# Editing a nanobody against a bacterial DNA primase

A surface that mixes charged and greasy side chains is awkward to bind: the greasy ones favor burial, while the charged ones resist losing their water. This site on DNA primase from the Rhizobium/Agrobacterium group poses that problem, with glutamates among aromatic and aliphatic residues on helices beside a short acidic loop. The binder is a 113-residue nanobody. Every structure and outcome here is computed, and none comes from a laboratory measurement.

Target sequence: MITAINGIPDQFLRPEQDWLNELDMTAFEGRQFNAVYEALSLAITGLSGVMNQPRSKTDRGLKPAGEYLSTMLEFMHSERTRLIETLNHRKPKDDDEAHNRMCLLVQYEAECEDMKVEELAAFVLSLQGNGEAID

Starting nanobody: QVQLQESGGGLVQPGGSLRLSCAASGTRYKYYFMGWYRQAPGKERELVASISSLDRTKYAESVEGRFTISRDNVKNTLYLQMNSLKPEDTAMYYCRDRQRGSWGQGTQVTVSS

Here is the predicted structure of the unmutated complex.
């Protein structure tokens, strides 16, 4: 049975997050991770910029449209993290995949605020056992 | 809007333990790069412990082996377990979302006899 609100069938009332969360990132290969990472990163930057404008907020807080955009921003952050977690658990098939995995994991880690050189170096070294390619 | 709220601070004797919690407001918020910082009077705020989105952790030398950062993704809560506390650990402790730059309000930890 389809439940409707204002004549809209229930399948159109479900949050977009439910459908996107079901998309299988384990099917991604090679540079597909890069393409999705770059798209999500651009969306995050754009949404952050718009949310800081007066049409999205006042000095007392977010306007309703700003709250909507904030929800979208958090979703994009969550999806980018899910992408990175998927890549992290992927064993690379060859040197190209191992290199690409290393580069994206390091790029993501480097977005951390106040990242110290020693922190990043330790992270890079920690990838040695996970990122070795089979040649 | 995401806000971070710390709890679990208090007065404790040297050698004691405390567990700090940091809760995020928001139904879809998840922790990614998170850290605990502390600030003693007259000193700069310093990073005490950090955790990445991949659960890799790092600690300041002064707390290594005594403090443990962790999180519960089901509850969206960040923790700092502080054992073998010393008077020099006395400070206001803050959690931080290191990806967005957001700070909590802080919770006071005081270690004295």
């Amino acid at each position: 049975m389809i439940t409707a609100i204002n004549g809209i069938p229930d399948q159109f009332l479900r949050p977009e997050q439910d459908w996107l969360n079901e998309l299988d990132m384990t099917a991604f290969e090679g540079r597909q991770f890069n393409a999705v990472y770059e798209a999500l990163s651009l969306a995050i930057t754009g949404l952050s910029g718009v949310m800081n404008q007066p049409r999205s907020k006042t000095d007392r807080g977010l306007k309703p449209a700003g709250e909507y955009l904030s929800t979208m921003l958090e979703f994009m952050h969550s999806e980018r993290t899910r992408l990175i977690e998927t890549l992290n658990h992927r064993k690379p098939k060859d040197d190209d995949e191992a290199h690409n995995r290393m580069c994206l994991l390091v790029q993501y880690e480097a977005e951390c605020e106040d990242m110290k050189v020693e922190e990043l170096a330790a992270f890079v070294l920690s990838l040695q056992g996970n990122g070795e390619a089979i040649d | 809007q995401v806000q971070l709220q710390e709890s679990g601070g208090g007065l404790v004797q040297p050698g004691g333990s405390l567990r700090l919690s940091c809760a995020a407001s928001g139904t879809r918020y998840k922790y990614y790069f998170m850290g605990w910082y502390r600030q003693a009077p007259g000193k700069e705020r310093e990073l005490v412990a950090s955790i990445s989105s991949l659960d890799r952790t790092k600690y300041a030398e002064s707390v290594e082996g005594r403090f443990t950062i962790s999180r519960d993704n089901v509850k969206n809560t960040l923790y700092l377990q502080m054992n073998s506390l010393k008077p020099e650990d006395t400070a206001m402790y803050y959690c931080r979302d290191r990806q967005r730059g957001s700070w909590g309000q802080g919770t006071q930890v005081t270690v004295s006899s």

Residues are numbered sequentially along each chain, without an antibody numbering scheme. Each mutant carries one edit to the incumbent, the best design so far, which is initially the starting nanobody.

## Mutant 1: Y29F

Would Y29F likely compromise the nanobody's hold on the target?

Prediction: Yes, the modelled hold likely weakens. Tyr29 in CDR1 rests against the target's Glu74. Phenylalanine keeps the ring but lacks the hydroxyl, which may suit that acidic neighbor. The mutant cannot be placed reliably on the target, so this is only an inference. Tyr29 stays.

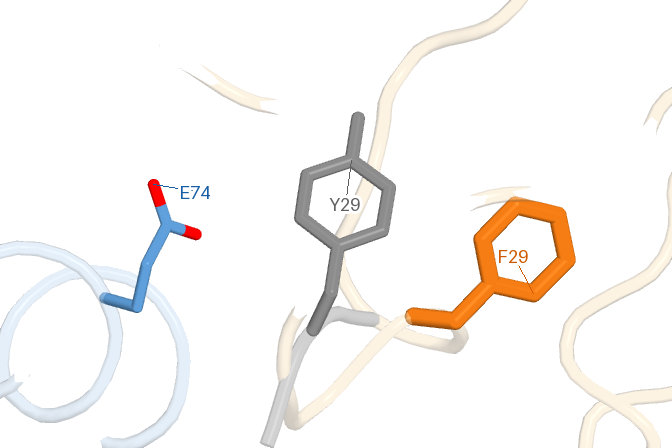
Y29F near the target's Glu74, with the mutant laid onto the earlier design's pose, the old side chain gray, the new one orange and target residues blue. Throughout, dashed lines are the polar contacts of just the one model drawn; the text follows the consensus of the predictions, so the two can differ.

## Mutant 2: Y31S

Does Y31S reduce the predicted affinity for the target?

Prediction: No, it leaves it about as is. Tyr31 in CDR1 makes no consistent contact in the starting design, so removing its ring may cost little. The serine mutant's position on the target is uncertain, and the incumbent stands.

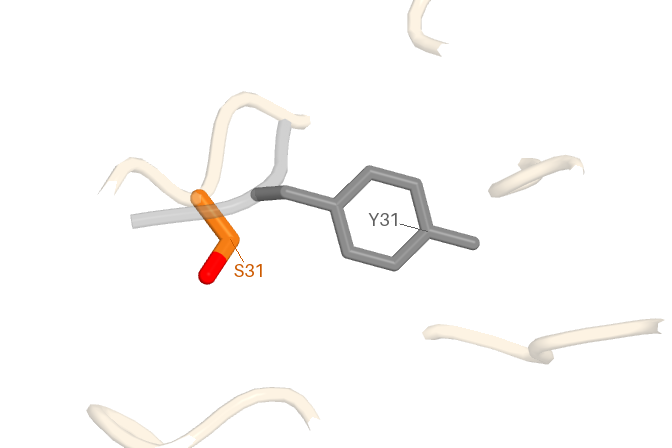
Y31S, with no target residue close enough to be drawn.

## Mutant 3: Q99P

Does the Q99P mutant retain less predicted affinity than the incumbent?

Prediction: Yes, it retains less. Gln99 in CDR3 lies against the target's His77 and hydrogen-bonds to it. Proline has no polar side chain and constrains the backbone. Either could matter, but no dependable pose emerges to tell them apart. Gln99 stays.

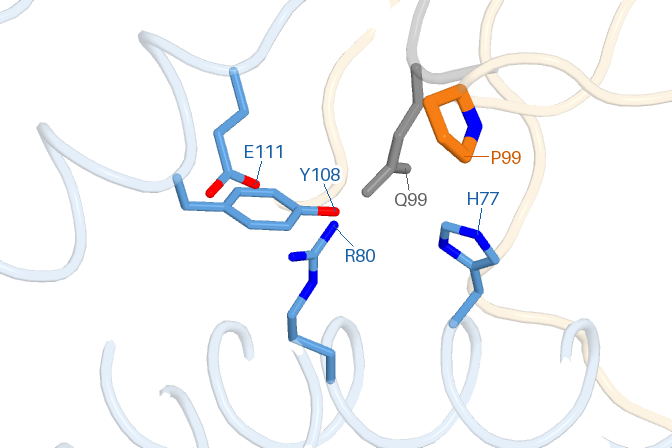
Q99P with the target's His77, Arg80, Tyr108 and Glu111.

## Mutant 4: F33I

Which direction does the predicted affinity move with F33I?

Prediction: Downward. Phe33 in CDR1 covers the target's Tyr108, Glu109 and Cys112. Isoleucine is also hydrophobic, but smaller and branched. The mutant's binding mode is unresolved, so the contacts cannot explain the drop, and the edit is set aside.

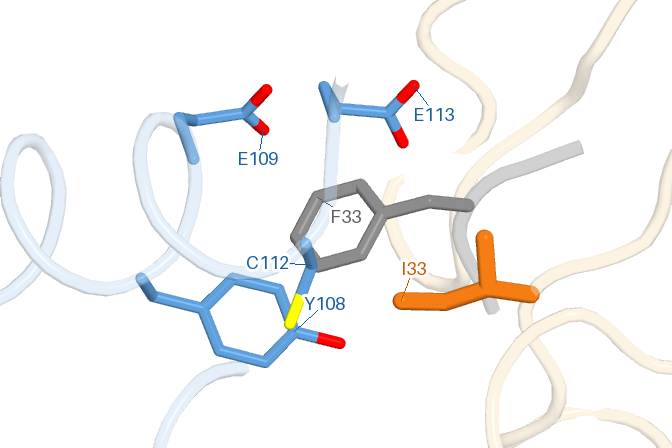
F33I with the target's Tyr108, Glu109, Cys112 and Glu113.

## Mutant 5: K30F

Would K30F likely loosen the nanobody's grip?

Prediction: Yes, the modelled grip probably loosens. Lys30 in CDR1 only grazes the target's Ser78. Phenylalanine may be a poor replacement for a positive charge near an acidic surface, though there is no trustworthy pose to confirm this. Lys30 stays.

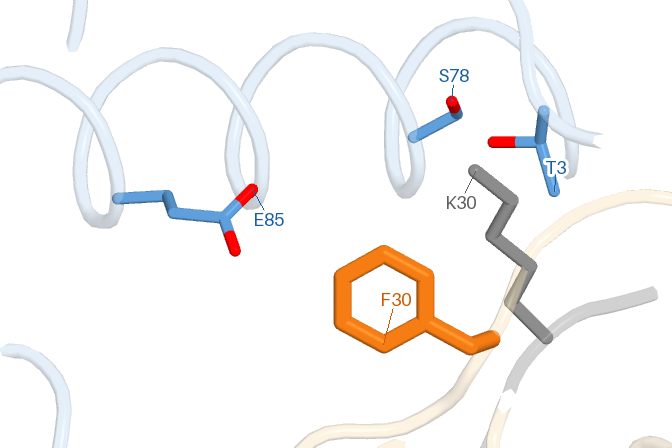
K30F with the target's Thr3, Ser78 and Glu85.

## Mutant 6: R28S

Does R28S reduce the expected affinity?

Prediction: Yes, it reduces it. Arg28 in CDR1 just brushes the target's Gln17 and Glu74, and the serine mutant finds no convincing placement. Such light contacts explain little, although the lost charge may have supplied longer-range attraction. Arg28 stays.

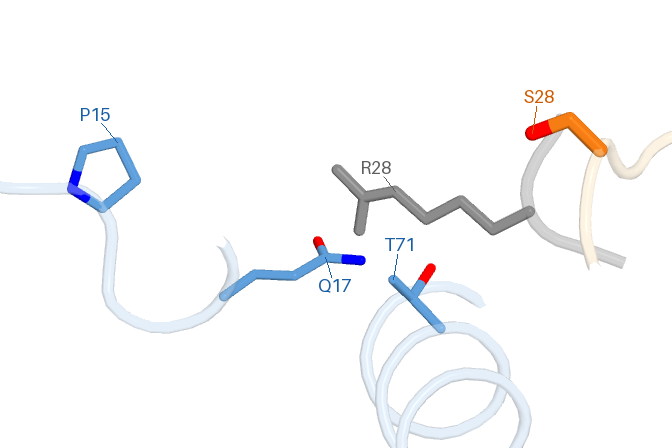
R28S with the target's Pro15, Gln17 and Thr71.

## Mutant 7: L54M

Does the L54M mutant retain less predicted affinity than the incumbent?

Prediction: No, it retains about the same. Leu54 in CDR2 nestles against the target's Ile84, Glu85 and Asn88. Methionine, similarly sized and nonpolar, could plausibly do the same job, but its contacts remain uncertain. Leu54 stays.

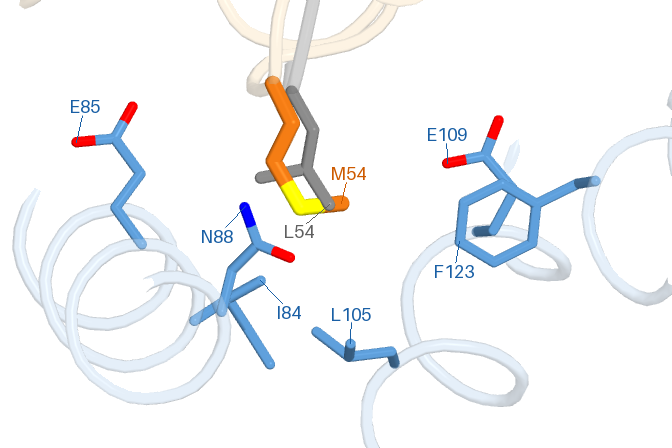
L54M with the target's Ile84, Glu85, Asn88 and Phe123.

## Mutant 8: R98G

Which way does the computed affinity go with R98G?

Prediction: Downward. Arg98 in CDR3 touches the target's Cys112, hydrogen-bonds to the backbone of Glu113 and Asp114, and forms a salt bridge with Glu119. Glycine removes the whole side chain and makes the loop more flexible. The mutant has no reliable pose, but losing this anchor is a likely cause. The starting design remains the incumbent.

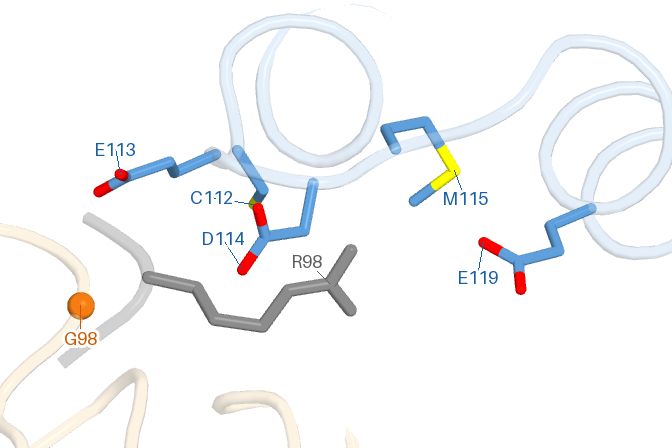
R98G with the target's Cys112, Glu113, Asp114 and Glu119.

## Mutant 9: R56K

Would R56K likely compromise the hold on the target?

Prediction: Unlikely; the modelled hold stays about the same. Arg56 in CDR2 leans on the target's Phe123 and hydrogen-bonds to Ser126. Lysine keeps the charge and the Phe123 contact but loses that bond. The binder's Tyr29 gains contact with the target's Phe75 and Ser78, perhaps compensating. The incumbent stands.

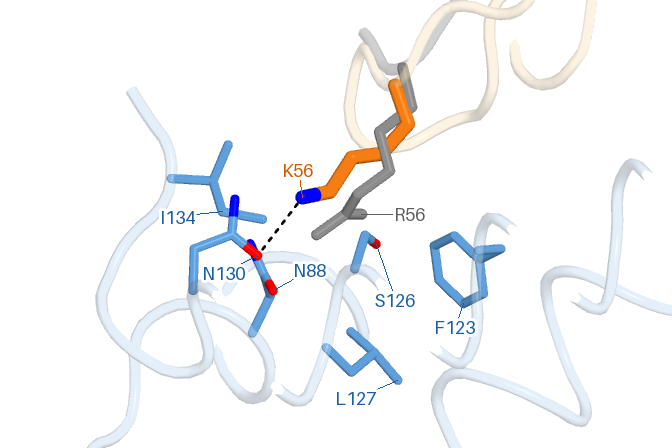
R56K with the target's Phe123, Ser126 and Leu127.

## Mutant 10: K58Q

Does K58Q reduce the predicted affinity?

Prediction: No, it raises it. Lys58 in CDR2 lies against the target's Glu119 without forming a salt bridge. Glutamine keeps that contact and adds a hydrogen bond to the Glu119 backbone, suggesting that a neutral amide fits here better than an unpaired charge.

Elsewhere, the binder's Tyr29 meets the target's Ser78 and its Leu54 reaches Phe123, while its Arg96 loses a salt bridge to Asp114. K58Q is carried forward.

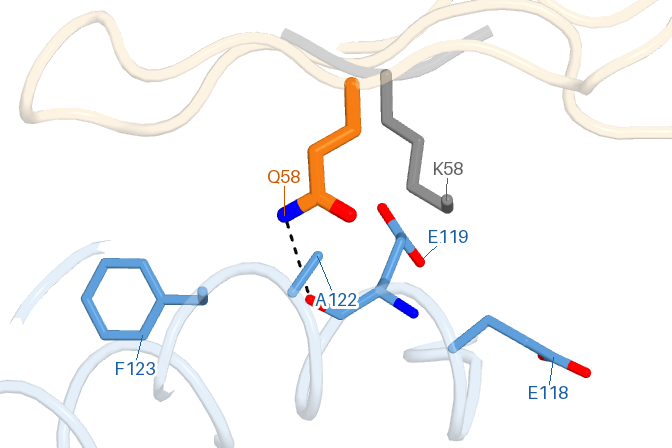
K58Q with the target's Glu118, Glu119, Ala122 and Phe123.

## Mutant 11: F33I

With Gln58 in place, does the F33I mutant retain less predicted affinity than the incumbent?

Prediction: No, it holds more. Ile33 covers the same target residues as Phe33: Tyr108, Glu109 and Cys112. Around it, the binder's Ser52 meets Phe123, its Ser53 backbone bonds to Glu109, and its Val2 touches Glu74. The binder's Arg56 leaves Phe123, and its Arg98 loses a bond to the Glu113 backbone.

The smaller side chain may let CDR2 settle differently. Since the same edit hurts the starting design, the benefit appears to depend on Gln58. F33I is carried forward.

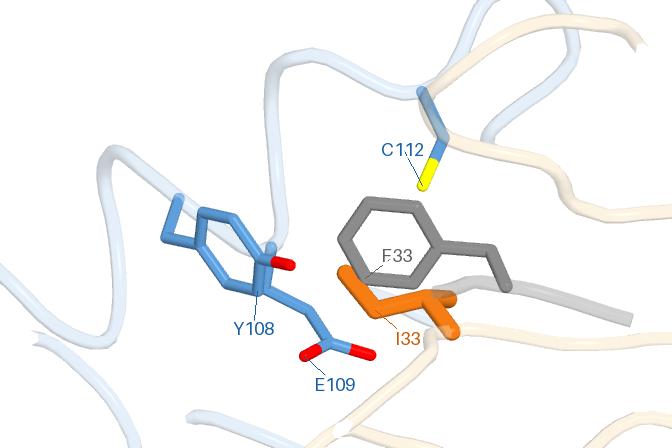
F33I with the target's Tyr108, Glu109 and Cys112.

## Mutant 12: R56Q

Which direction does the predicted affinity move with R56Q?

Prediction: Nowhere much; it roughly stays put. Arg56 now rests on the target's Ser126, whereas glutamine touches Ala122 and bonds to the backbone of Ala122 and Phe123. The binder's Arg100 gains a bond to the target's Ser78, and its Ser53 loses contact with Tyr108. These changes seem to balance, so positive charge looks dispensable here. The incumbent stands.

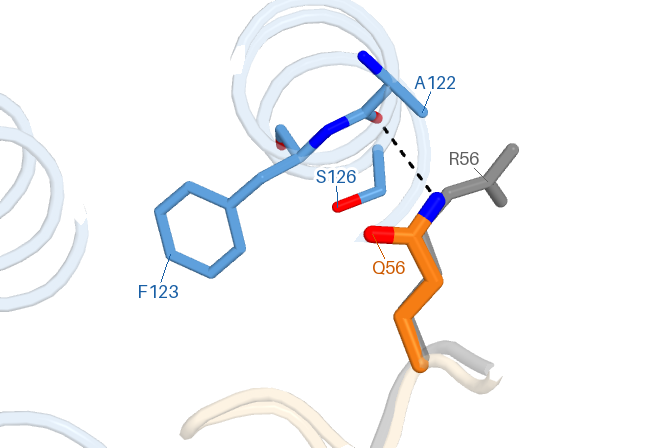
R56Q with the target's Ala122, Phe123 and Ser126.

## Mutant 13: Y31R

Would Y31R likely compromise the nanobody's hold?

Prediction: Yes, the modelled hold weakens severely. In this incumbent, Tyr31 lies against the target's Glu85, and its backbone bonds to Tyr108. Arginine keeps the Glu85 contact and forms salt bridges with Glu85 and Asp135, but the Tyr108 bond disappears. Ion pairs exposed to water may be poor compensation for a well-seated ring and a backbone bond. Tyr31 stays.

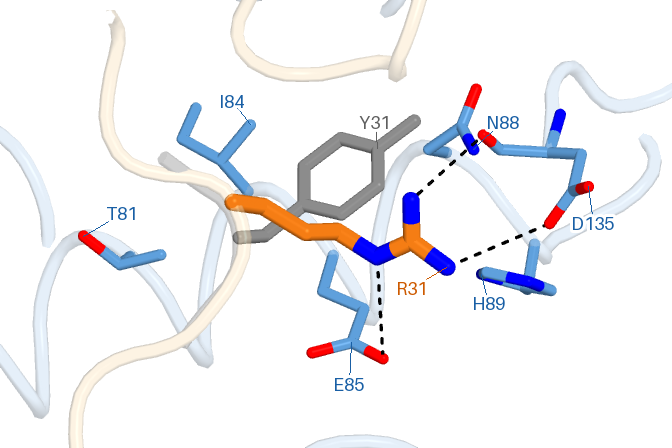
Y31R with the target's Thr81, Glu85, Asn88 and Asp135.

## Mutant 14: R56K

With Gln58 and Ile33 in place, does R56K reduce the expected affinity?

Prediction: No, it raises it. Lysine rests on the target's Ser126 just as arginine does, so local contacts do not explain the gain. CDR1 changes instead: Thr27 bonds to the target's Ser78, and Arg28 settles on Thr81, though close to the like-charged Arg82. The binder's Val2 leaves the target's Glu74.

The benefit may therefore be indirect, and it is absent when the starting design takes this edit. R56K is carried forward.

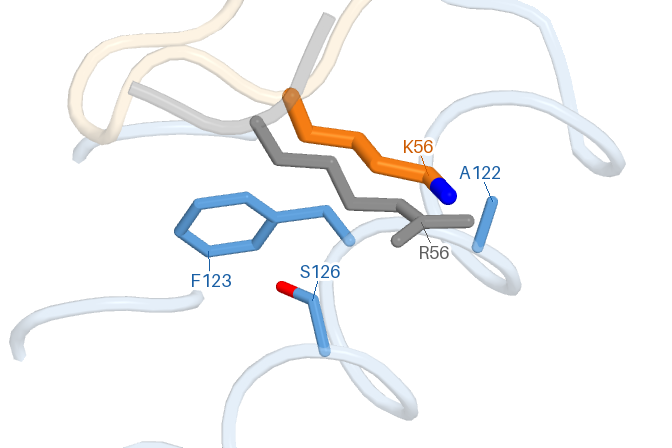
R56K with the target's Ala122, Phe123 and Ser126.

## Mutant 15: Y31S

Made from the current incumbent, does the Y31S mutant retain less predicted affinity?

Prediction: Yes, it retains less. Tyr31 now spans the target's Thr81, Glu85 and Asn88, with its backbone bonded to Tyr108. Serine keeps no lasting contact. The binder's Thr27 and Arg28 also lose their contacts with the target's Ser78, Thr81 and Arg82.

New contacts, from the binder's Tyr32 to Thr81 and Glu85 and from its Arg28 to Asn21, do not make up the loss. A ring that is dispensable at the start apparently matters once it engages this helix. Tyr31 stays.

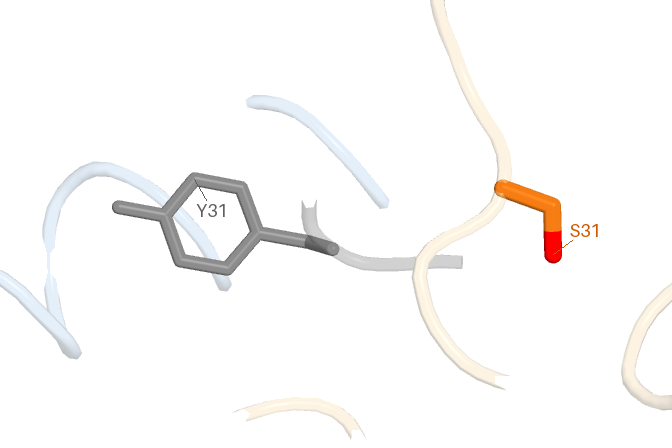
Y31S, with the old binder laid onto the new pose and no target residue close enough to be drawn.

## Mutant 16: S53F

Which way does the computed affinity go with S53F?

Prediction: Downward. Ser53 in CDR2 touches the target's Tyr108 and bonds to Glu109 through both backbone and hydroxyl. Phenylalanine keeps the backbone bond and the Tyr108 contact and reaches Ile84, Asn88 and Leu105, but gives up the hydroxyl bond.

The binder's Tyr37, Leu54 and Arg98 gain contacts, while its Thr27 and Arg28 leave the target's Ser78 and Thr81. The bulky ring may deprive Glu109 of a partner and displace CDR1. Ser53 stays.

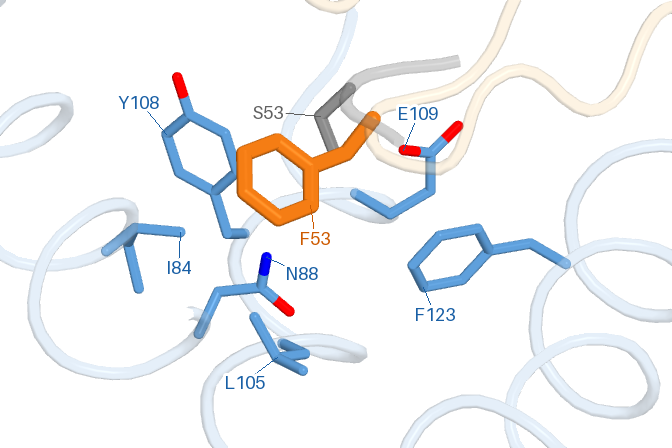
S53F with the target's Ile84, Asn88, Leu105, Tyr108 and Glu109.

## Mutant 17: Q99V

Would Q99V likely compromise the hold on the target?

Prediction: Yes, the modelled hold weakens sharply. Gln99 now lies against the target's Tyr108 and bonds to both its backbone and side chain. Valine still touches Tyr108 but makes neither bond, and the binder's Thr27 and Arg28 lose their contacts with the target's Ser78, Thr81 and Arg82. Together with Q99P, this suggests that the position needs a side chain able to hydrogen-bond. Gln99 stays.

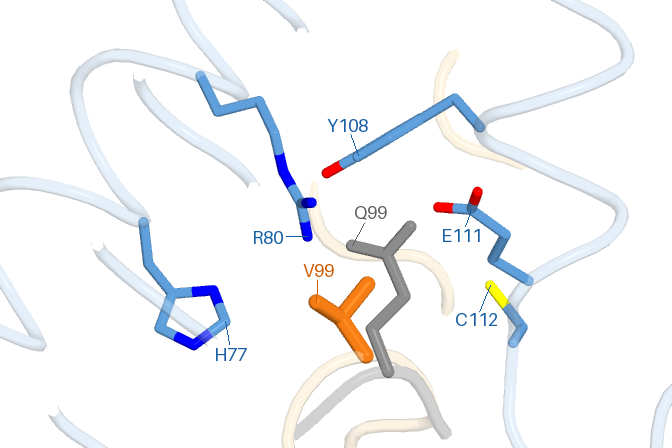
Q99V with the target's His77, Arg80, Tyr108 and Cys112.

## The resulting nanobody

The best design overall is mutant 14, combining K58Q, F33I and R56K. It is predicted to bind far better than the starting nanobody, although its modelled interface is only moderately confident.

Final sequence: QVQLQESGGGLVQPGGSLRLSCAASGTRYKYYIMGWYRQAPGKERELVASISSLDKTQYAESVEGRFTISRDNVKNTLYLQMNSLKPEDTAMYYCRDRQRGSWGQGTQVTVSS

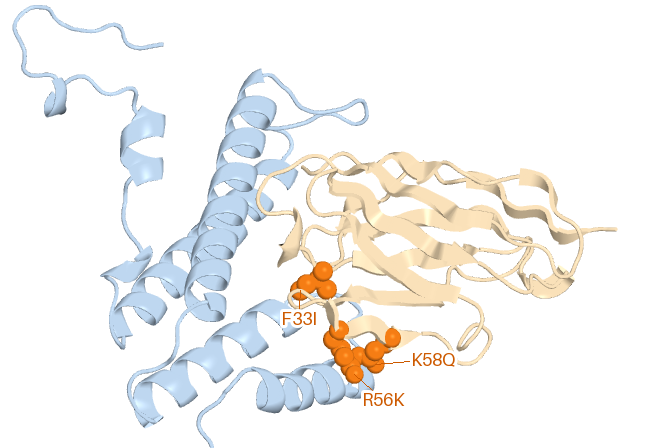
The whole final complex, with the target pale blue, the binder pale orange and the side chains that differ from the start as orange spheres.

## What this target wants from a binder

The predictions favor positive charge facing the target's acidic residues around the short loop. The binder's Arg98 pairs with Asp114 and Glu119, and its Arg96 with Glu113 and Asp114. Further along, the binder's Arg28 pairs with the target's Glu85 and its Arg100 with Glu74. Of these arginines, only Arg98 and Arg28 are tested.

Around the target's Tyr108 and Glu109, the predictions favor an amide at binder position 99, a small hydroxyl at 53 and, once Gln58 is present, a compact hydrophobic isoleucine at 33. The helix bearing the target's Thr81, Glu85 and Asn88 suits a tyrosine at binder position 31. In CDR2, glutamine at 58 suits the target's Glu119 backbone, while position 56 is tolerant, with lysine preferred in the final setting.

The predictions argue against nonpolar replacements at binder positions 30, 53 and 99, against stripping the side chain from 28 or 98, and against losing the tyrosine at 29 or an engaged tyrosine at 31. Extra salt bridges or packing do not guarantee a predicted gain, and an edit's value can change with the rest of the binder.